User: The target is a DUF1922 domain-containing protein from Methanomicrobiaceae.

Target sequence: MYLILKCPGCSTFTYVDKYSPQRLCPQCGEIIDVAGATIYLEVSDYRLAESIIAELKKYLTAQKRKDLTEEEREQIRKEYAEWMKQTLLNPEKSNDSKKMTKIIES

Starting nanobody, numbered sequentially along the chain: EVQLVESGGGLVQPGRSLTLSCAASGFTYIILFMGWYRQAPGKQRELVAAIFVDGTGYADSVKGRFTISRDNAKNSIYLQMNSLRPEDTALYYCAAGTIGRDGYYWGQGTQVTVSS

Predicted structure:
Amino acid sequence: MYLILKCPGCSTFTYVDKYSPQRLCPQCGEIIDVAGATIYLEVSDYRLAESIIAELKKYLTAQKRKDLTEEEREQIRKEYAEWMKQTLLNPEKSNDSKKMTKIIES
Amino acid sequence: EVQLVESGGGLVQPGRSLTLSCAASGFTYIILFMGWYRQAPGKQRELVAAIFVDGTGYADSVKGRFTISRDNAKNSIYLQMNSLRPEDTALYYCAAGTIGRDGYYWGQGTQVTVSS
């Protein structure tokens, strides 16, 4: 599991392994205190984390902004949660296919 | 104003293929989620395939037969439907999730009918 966040030291978007005992920023090398960080998303695939970060940077550049609002962060979390609920799209966790079908039906 | 326009539906024989397209236009914000849903008469709407950014997934009933893809330059998604079966008959909807607004945008739907 990977956490998408902004490094408190250099303000870059990055991701860290949730279960790693040490979480280093790949840009500036500082240790990231996850307990005090704003977590944008938790995802199971680092490639998805990289792609999300790229899209967030593209969006912010187009909007001439440095960060999302809290409302925008919450909307991204809602979109991801809905994707997870409404789809059989978590292949690493697809043991709940009956549950996923019920979510789609609601 | 975001608009979703589906195309590519039709009547086909079992075992044949169709490609559905969904074009998103008029957006001023990022679209992270896009998906295909379907609804057969008398049935509840069900998710068929979706993309969250570039992560893909499928309902068990279509896995191996359907492929979703995205063209970010055109803000479009596609559903390649192979080995079509009568139970794939439904109205197919495109949906998109958006930053800054609650809920999904929905297209009007495109009909897929698989019959002899």

All structures and outcomes here are computed predictions, with nothing measured in a lab.

What does the binder replacement Y58I do?

Advisor: The modelled interaction gets much stronger. In CDR2, Y58 has no steady contact with the target, whereas I58 makes a backbone hydrogen bond to target Q86. The binder shifts, bringing its framework residues Y37 and L47 against target E82. Since the new bond uses the backbone, the smaller side chain may help by letting the binder settle differently. This variant becomes the baseline.

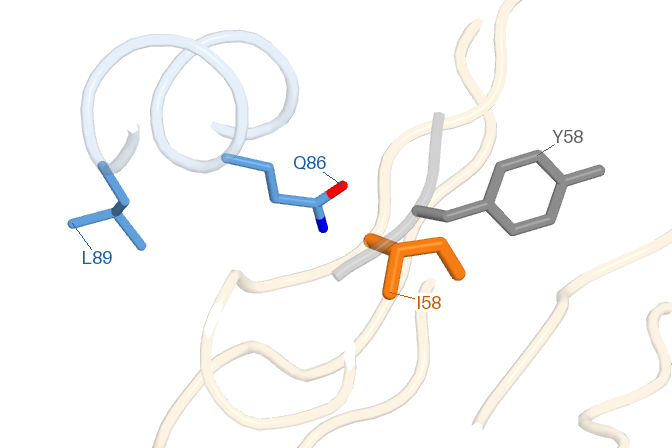
Y58I beside target Q86 and L89, with the old side chain gray, the new one orange and target residues blue. Here and below, any dashes link polar atoms that lie close in one sampled model; some don't hold up in repeat predictions, and the text doesn't count them.

User: What about F33R with G55E?

Advisor: Together they strengthen the modelled interaction. In CDR1, R33 keeps the phenylalanine's packing on target E82 and W83 and forms a salt bridge with E79. In CDR2, E55 trades the glycine's backbone hydrogen bond to target W83 for packing on L48 and W83 and a salt bridge with K102, though it sits near the like-charged D45. Either replacement could be responsible, and both join the baseline.

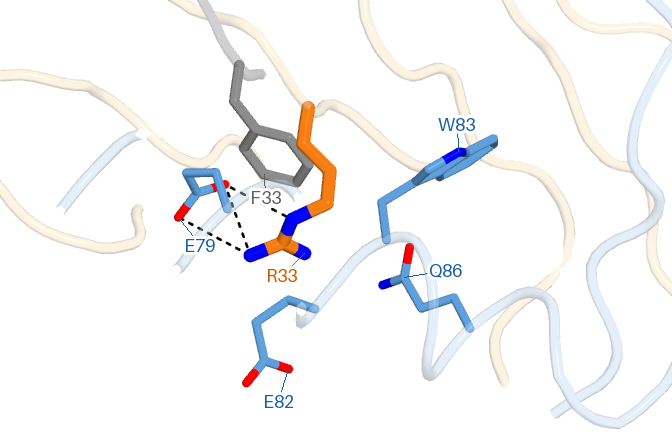
F33R among target E79, E82, W83 and Q86.

User: How do Y29V and F52I fare?

Advisor: The predicted interaction is much weaker, so the baseline stays. Binder Y29 only grazes target Y59, but F52 in CDR2 nestles among target L48, I52, E79, Y80 and W83. Losing that ring is the likelier cause, although the variant has no reliable pose from which to read new contacts.

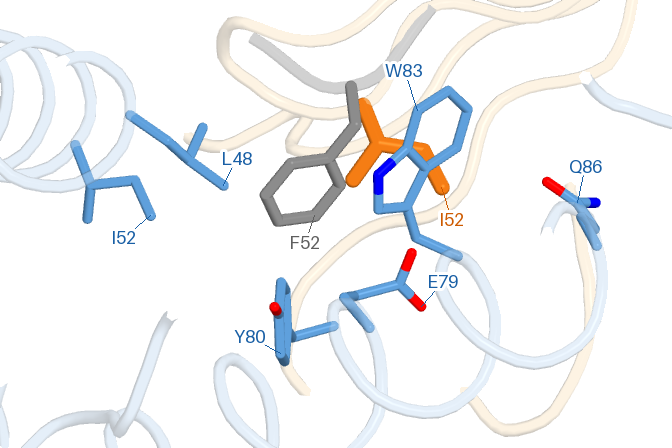
F52I, laid onto the baseline pose, with target L48, I52, Y80 and W83.

User: And R33H, I51W, G57N and G100H?

Advisor: The modelled strength is about the same. Binder H33 loses the salt bridge to target E79 but still packs on W83. Binder N57 now packs there too, while W51, like the isoleucine, hardly reaches it. In CDR3, H100 swaps a backbone hydrogen bond to target Q75 for hydrogen bonds to Y59 and E72. Gains and losses may cancel, and none of these replacements is kept.

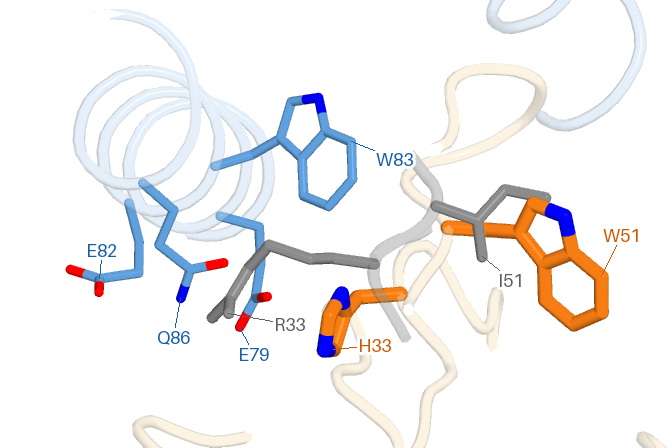
R33H and I51W near target E79, E82 and W83.

User: What happens with Y29D, I30M, R33I and I99L?

Advisor: They make the modelled interaction much stronger. In CDR1, D29 packs on target Y59, which the tyrosine only brushed, and M30 extends beyond Y59 to target E55 and L56. Binder I33 gives up the salt bridge but stays on target W83. In CDR3, L99 keeps target E72 and I76 and exchanges Q75 for Y59. Better nonpolar packing along the target's helices is a plausible reason, though no replacement is isolated. All four enter the baseline.

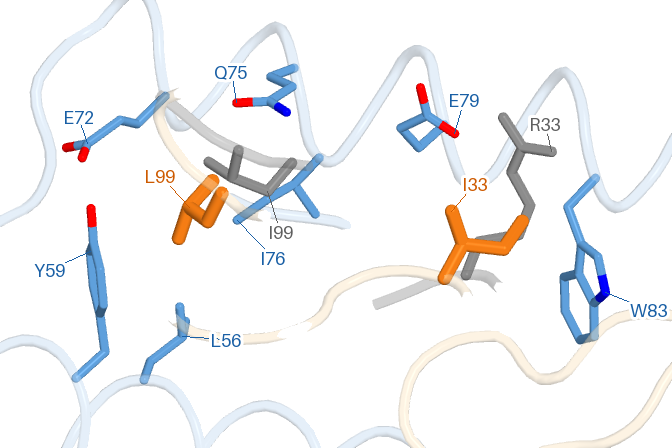
I99L and R33I with target Y59, E72, I76, E79 and W83.

User: What about I33L, F52R, G57P and R101L?

Advisor: The modelled interaction weakens sharply, and the variant is dropped. It cannot be placed on the target with confidence, so its contacts are unknown. Binder R52 would bring a charge into the largely nonpolar site that holds F52, and proline could distort CDR2, but the two leucines may also contribute.

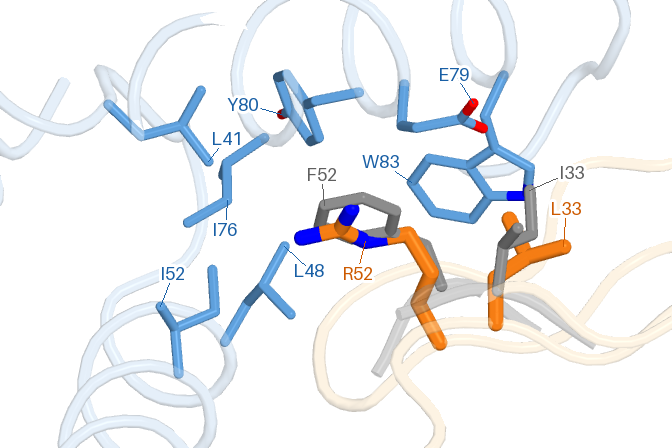
F52R and I33L, overlaid on the baseline pose, with target L41, L48, Y80 and W83.

User: What does L32V do alone?

Advisor: It weakens the predicted interaction. L32 in CDR1 lies against target Q75, I76 and E79, while valine reaches only E79 and the pose shifts. Leucine's extra length seems necessary to span this stretch of helix, and the baseline keeps it.

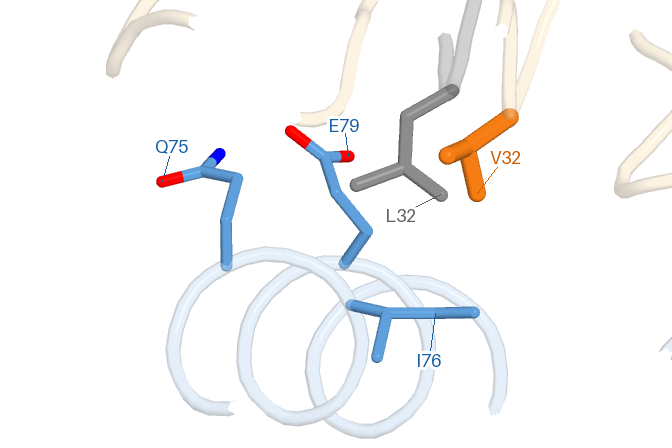
L32V against target Q75, I76 and E79.

User: How about V53I, E55L, G57N and I58Y?

Advisor: This CDR2 variant has a much weaker modelled interaction and is set aside. Binder I53 adds target L48 to the valine's contacts, binder L55 keeps the glutamate's packing, and N57 presses on target W83. Binder Y58 loses the isoleucine's light touch on target T87. As the pose shifts, binder D29, L32 and L47 come off target Y59, Q75 and Q86 respectively, which may outweigh the added packing.

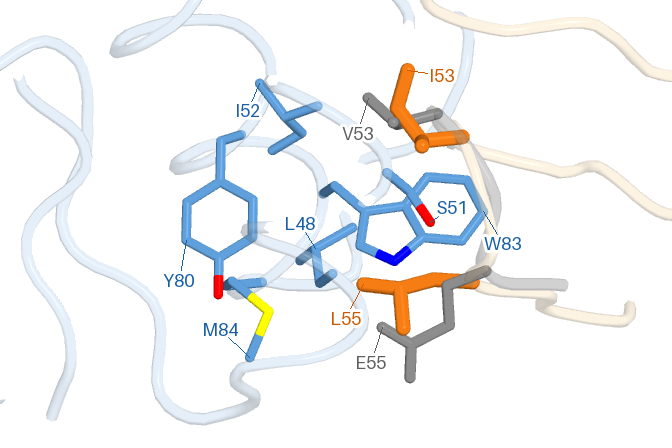
E55L and V53I with target L48, S51, I52 and W83, the baseline binder laid onto the new pose.

User: And G57S by itself?

Advisor: The modelled interaction becomes much weaker. Binder G57 only skims target W83 and T87, whereas serine packs on W83, and binder D29, L32 and L47 lose the same contacts as in the previous variant. Even a small side chain here appears to push the binder out of position. That probably depends on context, since G57N was part of a neutral variant on an earlier baseline. Glycine stays.

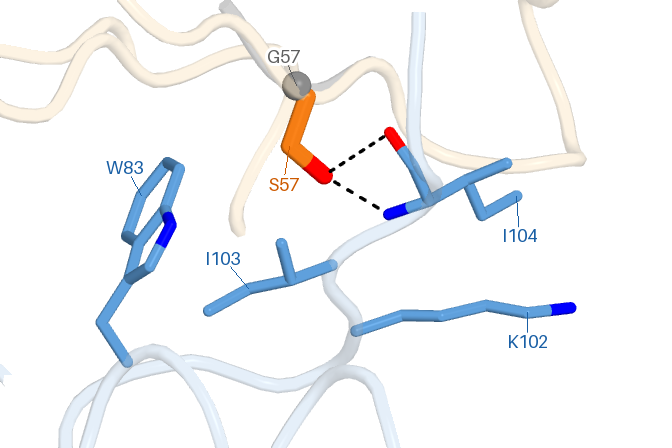
G57S with target W83, K102, I103 and I104, the baseline binder laid onto the new pose.

User: What comes of L32R, F52D, A59Y and R101L?

Advisor: Predicted binding is far weaker, leaving the baseline unchanged. Two well-packed nonpolar binder residues, L32 and F52, become charged, and burying a charge is generally costly. Binder A59, which lightly touches target Q86 and T87, also gains bulk. With no dependable pose, these remain only possible causes.

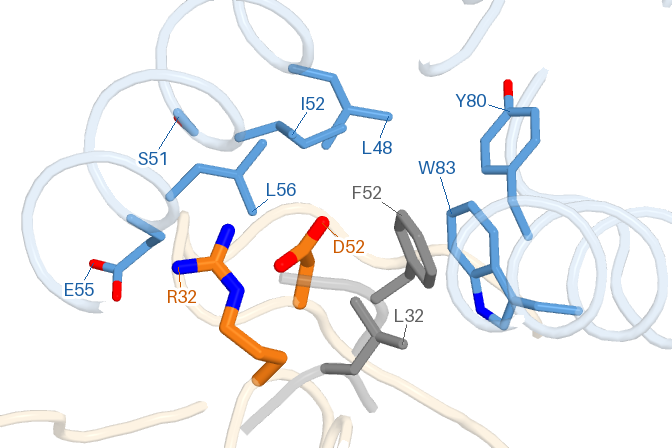
F52D and L32R, placed on the baseline pose, with target L48, I52, L56 and W83.

User: What about just E55L and I58Y?

Advisor: The pair weakens the modelled interaction and is not kept. Binder L55 still packs on target L48 and W83 and removes the like charge near D45, while Y58, like the isoleucine, makes only glancing contact. These contacts do not explain the loss, though it agrees with the earlier gain from Y58I. The larger drop when V53I and G57N are included suggests that one or both add a cost.

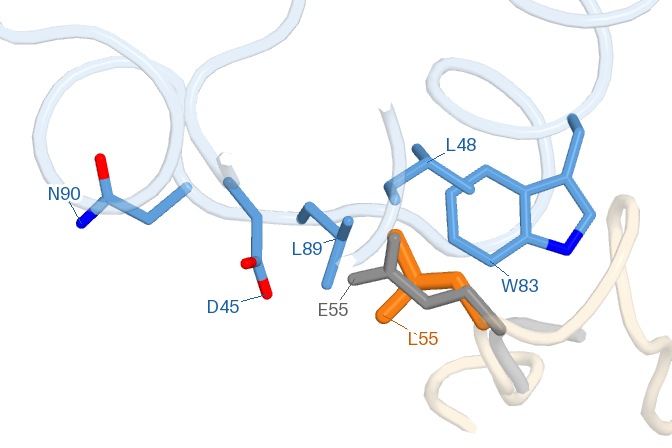
E55L near target D45, L48 and W83.

User: How do F52V, D54S, G57F and Y104H fare?

Advisor: The modelled interaction is much weaker, so the baseline holds. Binder V52 retains only target L48, losing L41, E79, Y80 and W83, and binder F57 also settles on L48. Binder S54 and H104 preserve the hydrogen bonds to target S51 and E79 respectively. That points toward the lost ring at 52 or the added bulk at 57, without separating them.

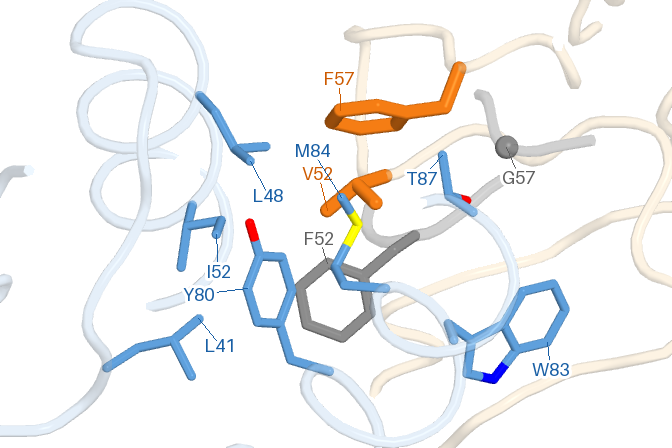
F52V and G57F with target L41, L48, Y80 and W83.

User: What does E55W do?

Advisor: It gives a weaker modelled interaction and is discarded. Tryptophan keeps the glutamate's packing on target L48 and W83 and adds D45 and R47, but binder F52 loses contact with target L48. The large ring may compete with F52 for that surface, so touching more of the target need not help.

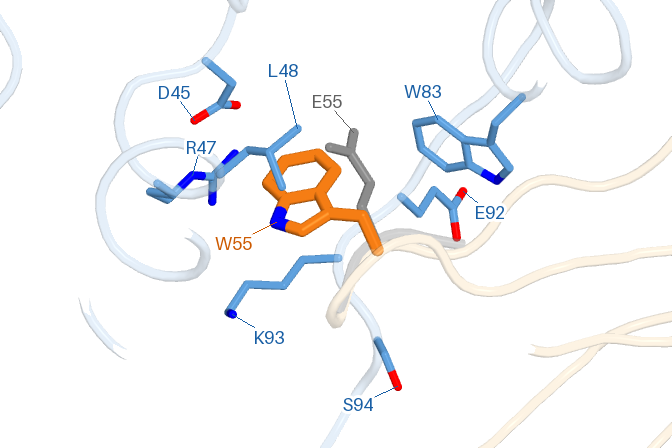
E55W beside target D45, R47, L48 and W83.

User: And E55G?

Advisor: The predicted interaction is essentially unchanged. Glycine gives up most of the packing on target L48 and W83, but also removes the negative charge near target D45. These effects may offset each other, leaving the glutamate with little net contribution. The baseline retains E55.

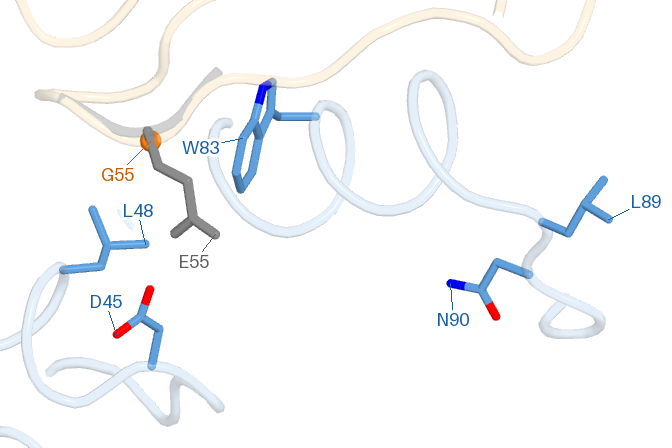
E55G beside target D45, L48 and W83.

User: What about M30D, L32V, G57S and T98R?

Advisor: The modelled interaction gets far weaker, and nothing carries forward. No trustworthy pose emerges, but L32V and G57S each do harm alone. The other replacements might also disturb binder M30's packing on target E55, L56 and Y59, or binder T98's backbone hydrogen bond to target Q75.

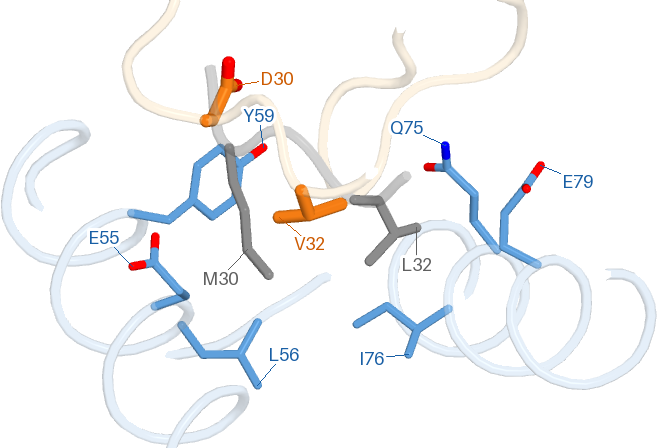
L32V and M30D, laid onto the baseline pose, with target L56, Y59, I76 and E79.

User: What is the effect of D29L?

Advisor: Modelled binding weakens, so D29 stays. The aspartate packs on target Y59, which leucine scarcely touches. The pose also shifts, costing binder A50 its backbone hydrogen bond to target W83 and binder F52 its contact with target L41. Fit seems to matter more than hydrophobicity at this CDR1 position.

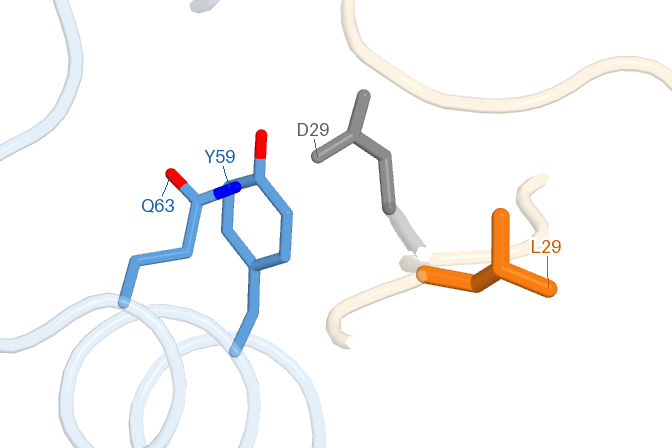
D29L near target Y59 and Q63.

User: And M30V, F52W, E55Q and G57S?

Advisor: They leave the modelled interaction much weaker and are not adopted. Binder V30 keeps target Y59 but loses target E55 and L56. Binder W52 occupies much the same site as phenylalanine, Q55 packs as glutamate does, and S57 again presses on target W83. Because G57S alone causes a large loss, this says little about tryptophan at 52.

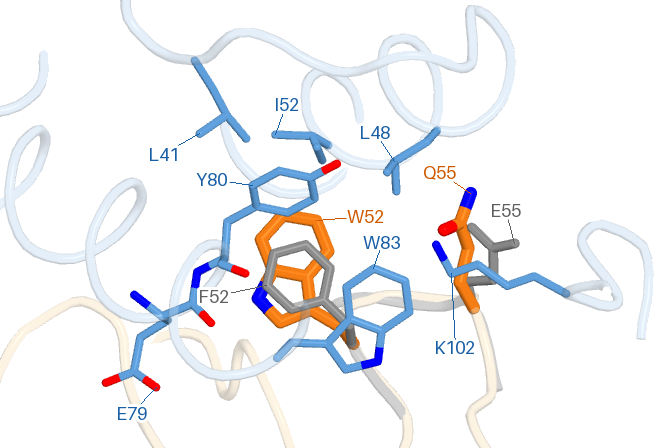
F52W and E55Q with target L48, I52, Y80 and W83, the baseline binder laid onto the new pose.

User: Which design is best overall?

Advisor: The current baseline, carrying Y29D, I30M, F33I, G55E, Y58I and I99L. Its interface is confidently predicted, and its modelled interaction is much stronger than the starting nanobody's.

Final sequence: EVQLVESGGGLVQPGRSLTLSCAASGFTDMILIMGWYRQAPGKQRELVAAIFVDETGIADSVKGRFTISRDNAKNSIYLQMNSLRPEDTALYYCAAGTLGRDGYYWGQGTQVTVSS

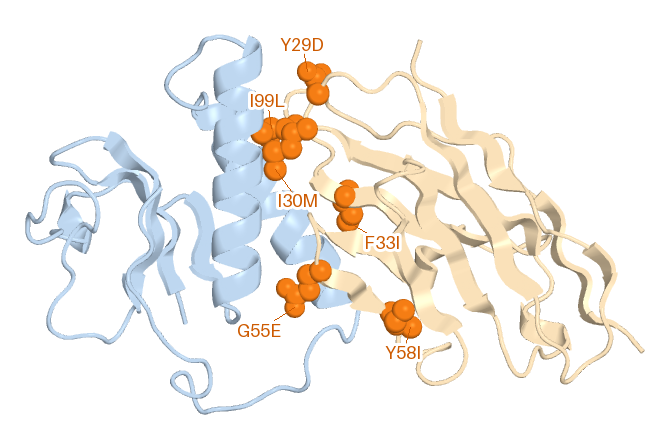
The final complex, with the target pale blue, the binder pale orange and side chains that differ from the start as orange spheres.

User: What does this target want from a binder?

Advisor: The predictions favor well-fitted, mostly nonpolar packing along its helices. Binder F52 sits among target L41, L48, E79, Y80 and W83, and every variant replacing it fares much worse, though none changes it alone. Leucine beats valine at binder position 32, where it spans target Q75, I76 and E79. Binder D29, M30 and L99 around target Y59, together with I33 on target W83, are favored as a group.

Hydrogen bonds complete the modelled interface: binder D54 to target S51, binder Y104 to target E79, the backbone of binder A50 to target W83, and the CDR3 backbone to target Q75.

In CDR2, the predictions prefer isoleucine to tyrosine at 58 and glycine at 57 in the final design, while 55 accepts glutamate or glycine. They argue against tryptophan at 55, leucine at 29 and, less directly, small or charged residues at 52. Above all, they discourage adding a local contact at the expense of packing elsewhere.